A nanobody against an NfeD-like C-terminal domain

A single glutamate stands out in the site studied here, the only acidic side chain on a surface otherwise rich in nonpolar, aromatic and basic residues. It belongs to the target, an NfeD-like C-terminal domain-containing protein from Gammaproteobacteria. All structures, and all verdicts on binding, were computed rather than measured.

Target sequence: MLFRIIELTQGNLNNNHLYLSSIIDLFPADSIGGPNESELGAQLEIHCGIAEPILTDIAGDKKIFRKRSWVGDFFQSHSLSAGNRIIIEKTGINRYHIYPVRA

Starting nanobody: QVQLVESGGGLVQAGGSLRLSCAASGIIFNIEGEAWYRQDPGKQRALVARINVFIGNEYDDSVKGRFTISRDNAKNTVHLQMNSLKPEDTAVYYCNALDIEEERMYWGQGTQVTVSS

In silico complex, binder last:
């Protein structure tokens, strides 16, 4: 299946994290790197409606996107709050689109 | 049951235009985000265009400015207007819809677009 849904928690919002453990099978195994930047996995191209696509792997310890500065911007730009849902869709080889579910 | 029925594909000369249509039938209450994908032989399907009411419609870089996705809610139909077609646009095009509540994707059977030089 080419997409997954995440229901946002206050923890996601407070930490600017998207926790990927429950949906890790959507991503290529080689995109999961080690705990730090010396052990990068294959880079994913993330399109989330912010001007430039994000290039990032998945940090293997917490199962989050390693680059996180965009996550807060994404939450703010769409006025997201706890209980809102987002879609993560695989749209090509190592390419993903992330966007809110219509209320 | 949900069905997606595609039409509008065919053979066209480079520089020409085609309009693909996708008519949906069945219960669409939980279906959100209609899209067009393409598939080249031996490759994974790749997004061409997606309707998104929150972040605006999304397009692959190779088609921006040439293709336009739109939806006619009264007819429950999605269109892909394909202008300035190039031989590289030759592929099977698939209509796609997401059902968020059932966590399911629906696909049409595909329509061939062939652009001759």
């Amino acid at each position: 299946m080419l997409f997954r849904i995440i229901e946002l928690t206050q923890g996601n919002l407070n930490n600017n994290h998207l926790y990927l453990s429950s949906i890790i099978d959507l991503f290529p195994a080689d995109s999961i790197g080690g705990p730090n930047e010396s052990e990068l996995g294959a880079q994913l191209e993330i399109h989330c409606g912010i001007a430039e696509p994000i290039l990032t792997d998945i940090a293997g310890d917490k199962k989050i996107f390693r680059k996180r500065s965009w996550v807060g911007d994404f939450f703010q730009s769409h006025s997201l709050s706890a209980g809102n849902r987002i879609i993560i869709e695989k749209t090509g080889i190592n390419r993903y689109h992330i966007y809110p579910v219509r209320a | 049951q949900v069905q997606l029925v595609e039409s509008g594909g065919g053979l066209v000369q480079a520089g020409g235009s085609l309009r693909l249509s996708c008519a949906a039938s069945g219960i669409i209450f939980n279906i959100e985000g209609e899209a067009w994908y393409r598939q080249d032989p031996g490759k994974q399907r790749a997004l061409v265009a997606r309707i998104n009411v929150f972040i605006g419609n999304e397009y692959d870089d190779s088609v921006k400015g040439r293709f336009t996705i739109s939806r006619d809610n009264a007819k429950n139909t999605v269109h892909l207007q394909m202008n300035s077609l190039k031989p590289e646009d030759t592929a099977v095009y698939y209509c796609n819809a997401l059902d968020i509540e059932e966590e399911r994707m629906y696909w049409g059977q595909g329509t061939q677009v062939t652009v001759s030089s």

Numbering is sequential along each chain, not by an antibody scheme. Changes and numbered positions refer to the binder, while names such as E89, that glutamate, refer to the target unless marked otherwise. The starting nanobody was the first lead.

Variant 1. Changing F to G at position 54, I to L at 55 and M to D at 105 appeared detrimental to predicted binding. In CDR2, the phenylalanine had lain against P100, V101 and R102, and the isoleucine against G49, H78 and Y99. The CDR3 methionine had covered L2 and F3. The variant could not be placed reliably, perhaps because glycine and aspartate gave up so much nonpolar surface.

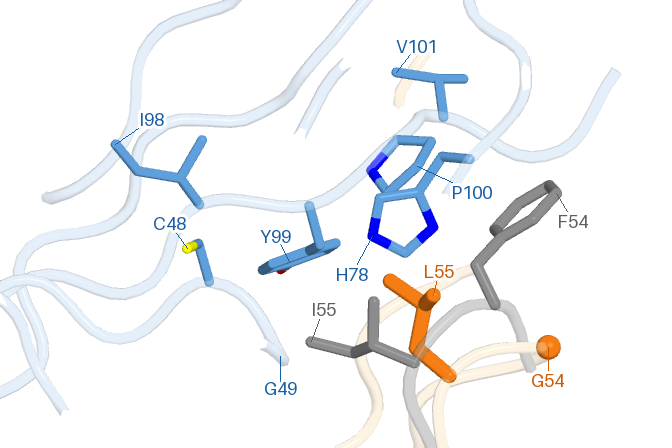
I to L at 55 and F to G at 54, overlaid on the earlier pose near target H78, Y99 and P100, with old side chains gray, new ones orange and target residues blue. These views use one predicted model apiece and draw its polar contacts as dashes; a bond that most other predictions lack is treated as absent in the text.

Variant 2. After N to G at position 52, L to Y at 98 and I to V at 100, predicted affinity fell below the current lead's. The original residues had touched Y99, F3 and the I5, I87 and V101 patch, respectively. No dependable pose emerged to show which change mattered.

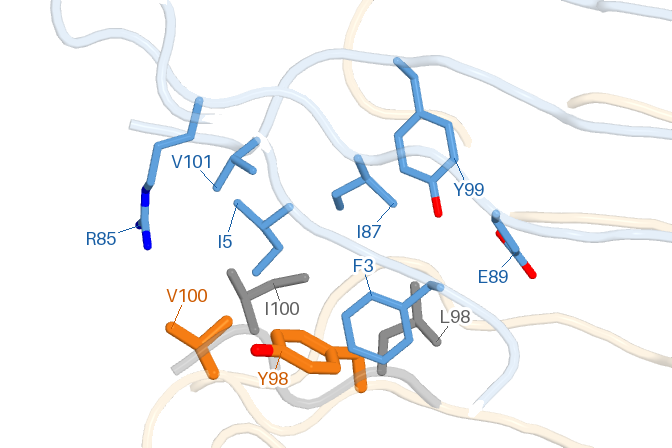
L to Y at 98 and I to V at 100, overlaid on the earlier pose near target F3, I5 and I87.

Variant 3. The combination of I to Y at position 55, L to F at 98 and D to S at 99 was predicted to reduce affinity. The aspartate had only grazed F3, whereas the two new rings replaced aliphatic side chains that rested on the target. Crowding was plausible, but the pose was too uncertain to tell.

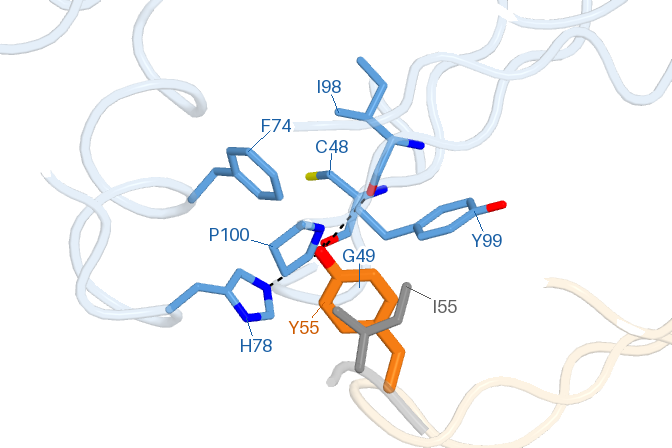
I to Y at 55, near target G49, H78 and Y99.

Variant 4. With F to S at position 29 and E to D at 32, the nanobody was predicted to be a tighter partner, and it became the current lead. In CDR1, position 29 made no lasting contact before or after, and the shorter acid at 32 no longer lay against R102. The binder's framework Y37 gained contact with T91, while positions 54 and 55 lost some packing. These contacts did not readily explain the gain.

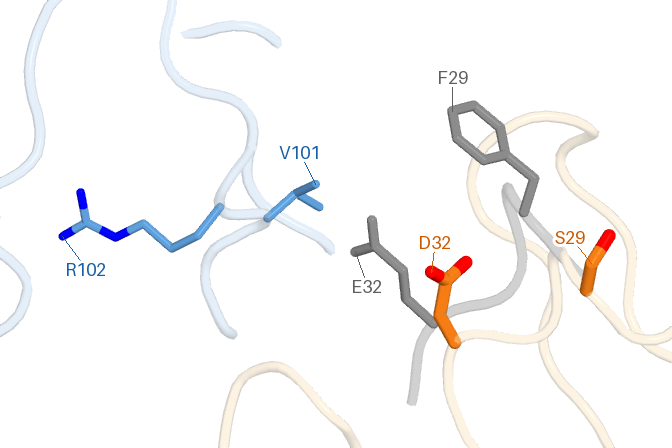
E to D at 32 and F to S at 29, with target V101 and R102.

Variant 5. In this binder, D to E at position 99 and E to Y at 103 sharply reduced predicted binding. The aspartate had brushed F3 and the glutamate had rested on I5. With no trustworthy pose, the size of the loss went unexplained.

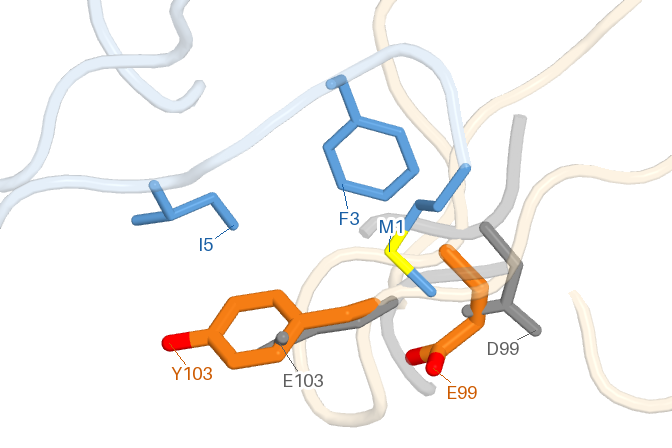
E to Y at 103 and D to E at 99, near target F3 and I5.

Variant 6. Next to the current lead, the variant with V to I at position 53, E to Y at 58 and I to V at 100 was predicted to bind far better, and it replaced that lead. The glutamate had hydrogen-bonded to H97. Tyrosine instead lay against H47, R95 and H97 and hydrogen-bonded to R95, as suits a polar ring among histidines and an arginine. Valine kept V101 and traded I87 for I5, while the new isoleucine just reached R102. The binder's D32 also formed a salt bridge with R102, although contacts with T91 were lost. The tyrosine was a plausible contributor, but was not tested alone.

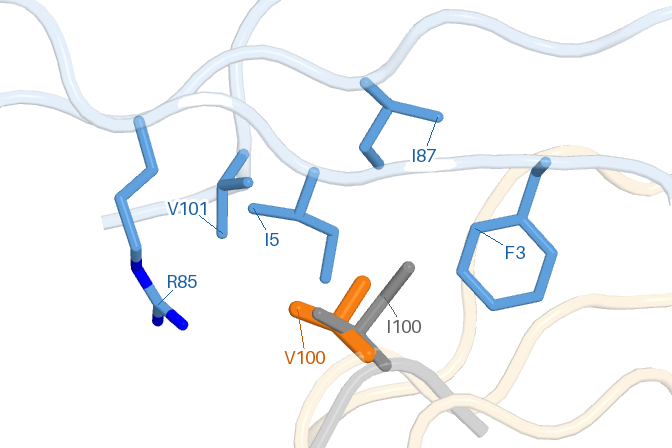
I to V at 100, near target I5, I87 and V101.

Variant 7. Changing L to K at position 98 and M to D at 105 appeared highly detrimental to predicted binding. Leucine had contacted F3 and E89, and methionine L2 and F3. Both became charged at once, and without a reliable pose neither could be singled out.

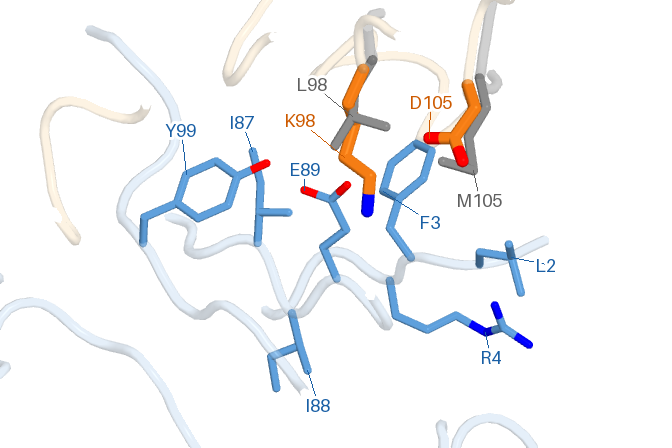
M to D at 105 and L to K at 98, overlaid on the earlier pose near target L2, F3 and E89.

Variant 8. After F to D at position 54, G to P at 56 and M to D at 105, the model showed a large loss in affinity and no settled pose. Acids replaced nonpolar residues that had lain against P100 and R102, and against L2 and F3. The glycine had made no lasting contact, but proline may have constrained CDR2.

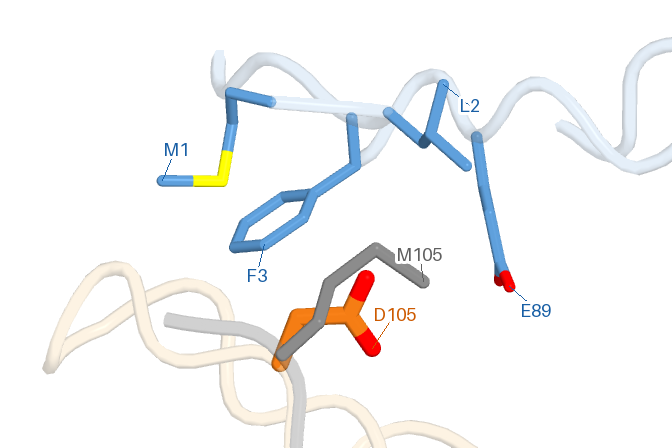
M to D at 105, overlaid on the earlier pose near target L2 and F3.

Variant 9. The pairing of R to H at position 50 with E to D at 103 was classed as lowering predicted affinity. Histidine still touched H97 and Y99, but made only a hydrogen bond to E89, where arginine had formed a salt bridge. The shorter acid at 103 left I5, and the binder's D32 lost its bridge to R102. Weaker charge pairing may have contributed.

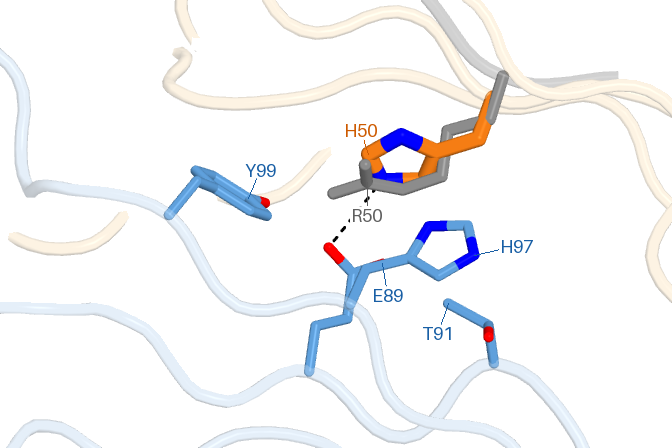
R to H at 50, near target E89, H97 and Y99.

Variant 10. Given G to L at position 33, I to L at 55 and M to Q at 105, the nanobody was predicted to be a looser partner. Leucine at 33 lost glycine's faint contacts with E89 and Y99, and leucine at 55 kept C48 and Y99 but lost G49 and H97. Glutamine stayed on F3 and exchanged packing on L2 for a hydrogen bond to its backbone. Positions 50 and 52 also lost Y99, suggesting a less snug CDR2 despite regained T91 contacts.

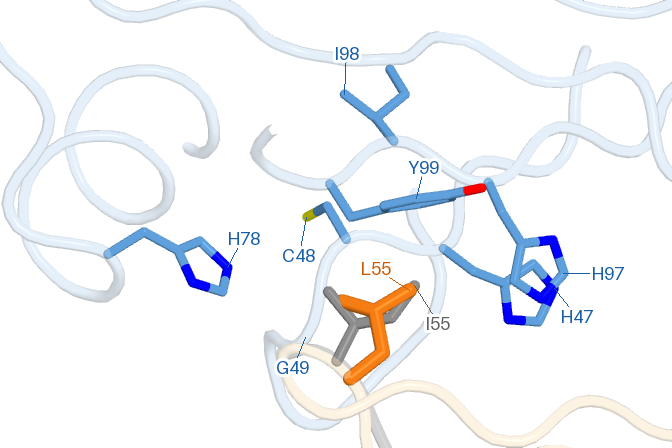
I to L at 55, near target C48, G49, H97 and Y99.

Variant 11. In this binder, D to Y at position 32, R to Y at 50 and I to R at 55 greatly reduced predicted binding. They removed the charges that had paired with R102 and E89, and put a charge where isoleucine had met C48, G49, H97 and Y99. No credible pose separated these effects.

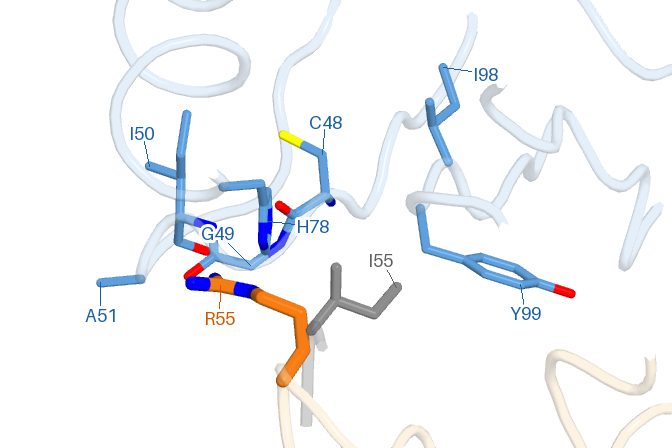
I to R at 55, overlaid on the earlier pose near target C48, G49 and Y99.

Variant 12. Compared with the current lead, the variant with G to A at position 33 and L to R at 98 was predicted to bind far worse. Arginine kept leucine's F3 contact, formed a salt bridge with E89 and hydrogen-bonded to Y99, while alanine made no lasting contact. However, the pose shifted, costing the binder's D32 its bridge to R102 and its R50 contacts with H97 and Y99. A new salt bridge did not guarantee a better interface.

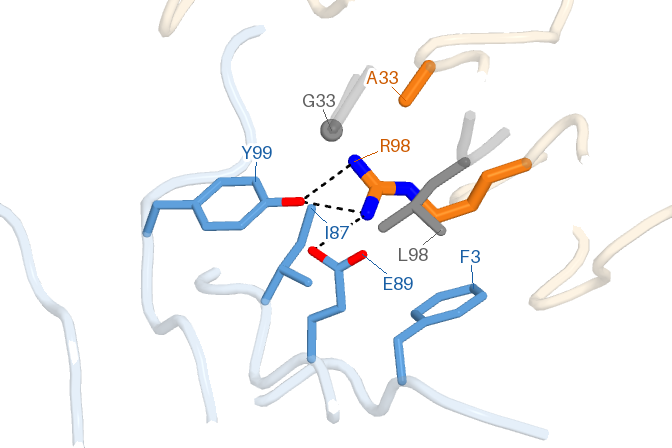
L to R at 98 and G to A at 33, near target F3, E89 and Y99.

Variant 13. Changing Y to R at position 58, N to R at 96 and L to G at 98 appeared strongly detrimental to predicted binding. Arginine replaced the ring beside R95, possibly inviting repulsion, and glycine removed the side chain on F3 and E89. The asparagine had scarcely touched E89. The new pose was unresolved.

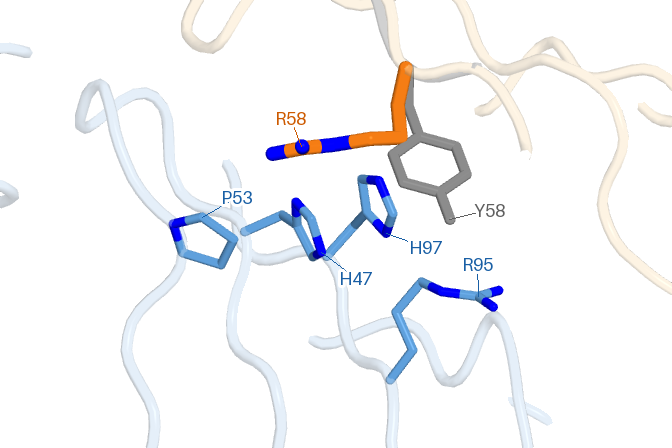
Y to R at 58, overlaid on the earlier pose near target H47, R95 and H97.

Variant 14. After Y to L at position 58, E to M at 103 and M to L at 105, predicted affinity dropped steeply and no reliable pose remained. Leucine lacked the ring and hydroxyl that had engaged H47, R95 and H97. The other changes altered residues resting on I5, L2 and F3, so the cause stayed open.

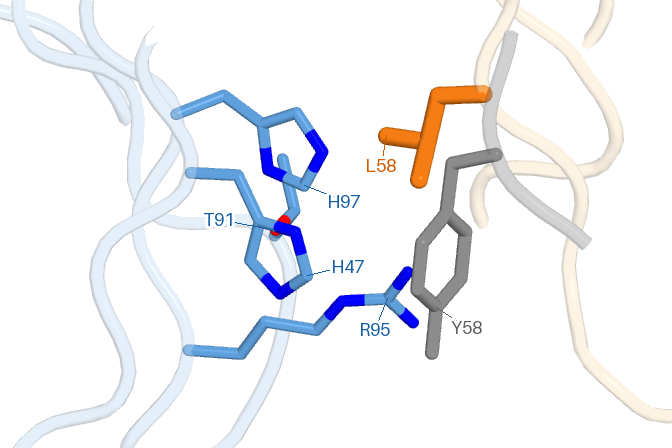
Y to L at 58, near target H47, R95 and H97.

Variant 15. The set of N to I at position 96, D to S at 99 and V to R at 100 was predicted to weaken affinity. The first two positions still only grazed E89 and F3. Arginine kept V101 and hydrogen-bonded to the R102 backbone, but it lost I5 and brought positive charge close to R85 and R102, a likely penalty.

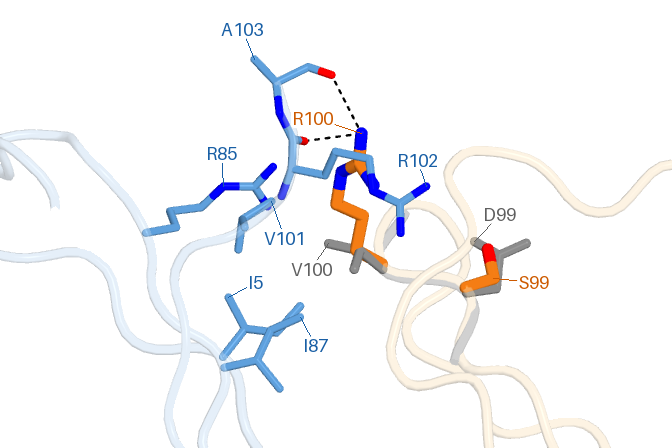
V to R at 100 and D to S at 99, near target I5, R85 and R102.

Variant 16. With I to M at position 55, V to D at 100 and R to M at 104, the nanobody was predicted to be a much looser partner. Isoleucine had lain on the patch around Y99, and arginine had only brushed M1 and F3. Aspartate probably suited I5 and V101 less well than valine, though no dependable pose confirmed this.

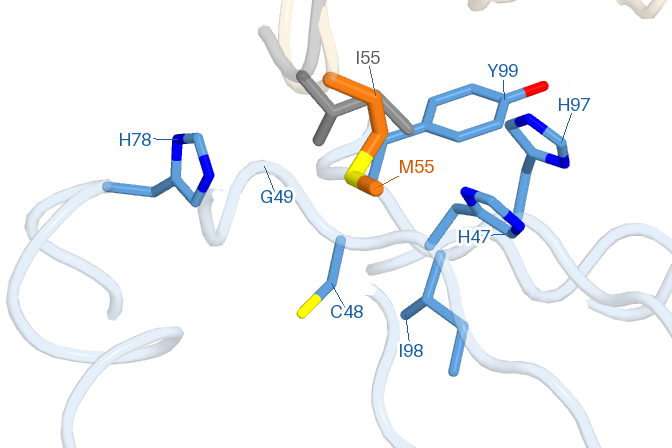
I to M at 55, overlaid on the earlier pose near target C48, H97 and Y99.

Variant 17. In this binder, R to Y at position 50, L to F at 98 and R to Y at 104 cut predicted binding sharply. Rings replaced two residues that had contacted E89, along with a peripheral arginine. Lost charge or added bulk could have been responsible, but the variant could not be placed with confidence.

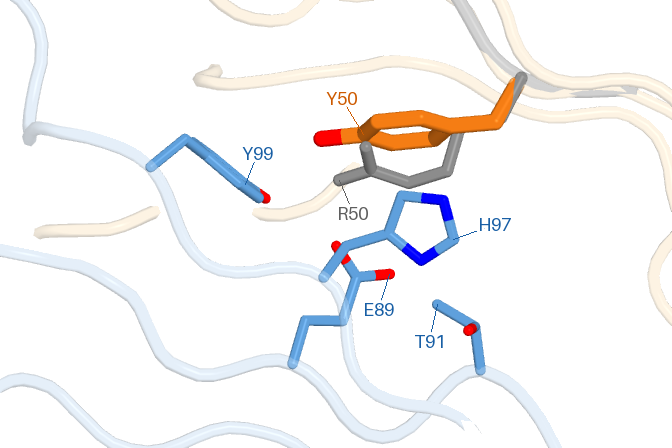
R to Y at 50, overlaid on the earlier pose near target E89, H97 and Y99.

Variant 18. Next to the current lead, the variant with R to P at position 50, L to V at 98 and R to Y at 104 was predicted to bind far worse. Proline gave up arginine's contacts with E89 and Y99 and hardly reached H97. Valine kept F3 but lost E89, and tyrosine merely skimmed F3. The shorter side chains seemed to leave the middle of the site underfilled.

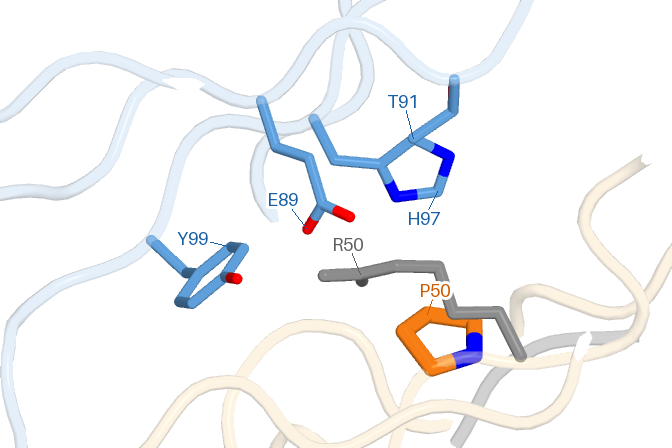
R to P at 50, near target E89, H97 and Y99.

Variant 19. Changing D to Y at position 32, N to V at 52 and L to K at 98 appeared beneficial to predicted binding, and this variant became the current lead. Tyrosine gave up the R102 salt bridge but spread across I87, Y99, P100 and V101, hydrogen-bonding to the backbone of P100 and R102. Valine kept asparagine's contact with Y99. Lysine preserved packing on F3 and formed a salt bridge with E89, while the binder's R50 lost its own. The tyrosine and lysine had each appeared in a losing variant (11 and 7), so their value probably depended on the accompanying changes.

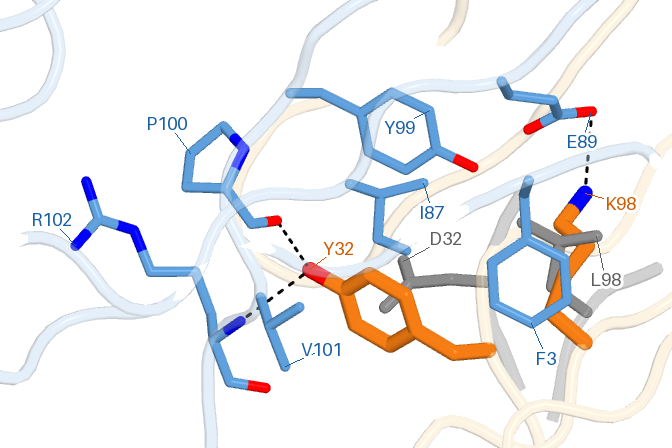
D to Y at 32 and L to K at 98, near target F3, E89, Y99 and P100.

Variant 19 was the best overall, carrying forward the changes of variants 4 and 6, with position 32 changed again. It had a confidently modelled interface and was predicted to bind far better than the start.

Final nanobody: QVQLVESGGGLVQAGGSLRLSCAASGIISNIYGEAWYRQDPGKQRALVARIVIFIGNYYDDSVKGRFTISRDNAKNTVHLQMNSLKPEDTAVYYCNAKDVEEERMYWGQGTQVTVSS

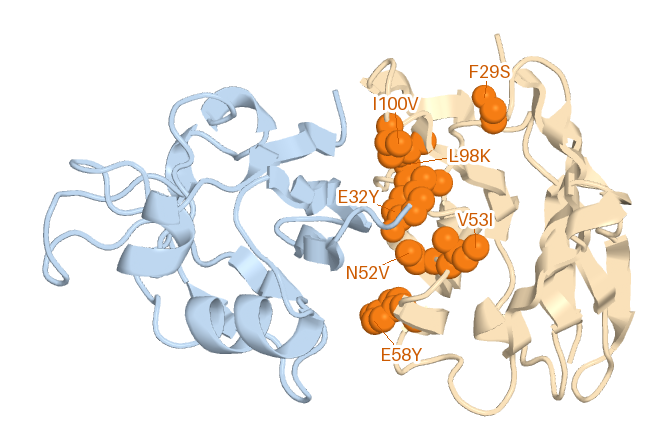
The whole final complex, with the target pale blue, the binder pale orange and side chains that differ from the start as orange spheres.

Although no change was tested alone, the predictions favored tyrosine at position 32 over I87 and Y99 to V101, tyrosine at 58 against H97, and arginine at 50 across H97 and Y99. They favored a positive partner for E89, finally lysine at 98, and nonpolar residues at 54 and 55 near P100 and R102, at 100 on I5 and V101, and at 105 on L2 and F3. The binder's Y37 and L47 held E89 and T91, while its D60 and E101 paired with R95 and R85. The predictions argued against charge at 100 or 105, rings at 98, enlarging the glycine at 33, and replacing the arginine at 50, the isoleucine at 55 or the tyrosine at 58.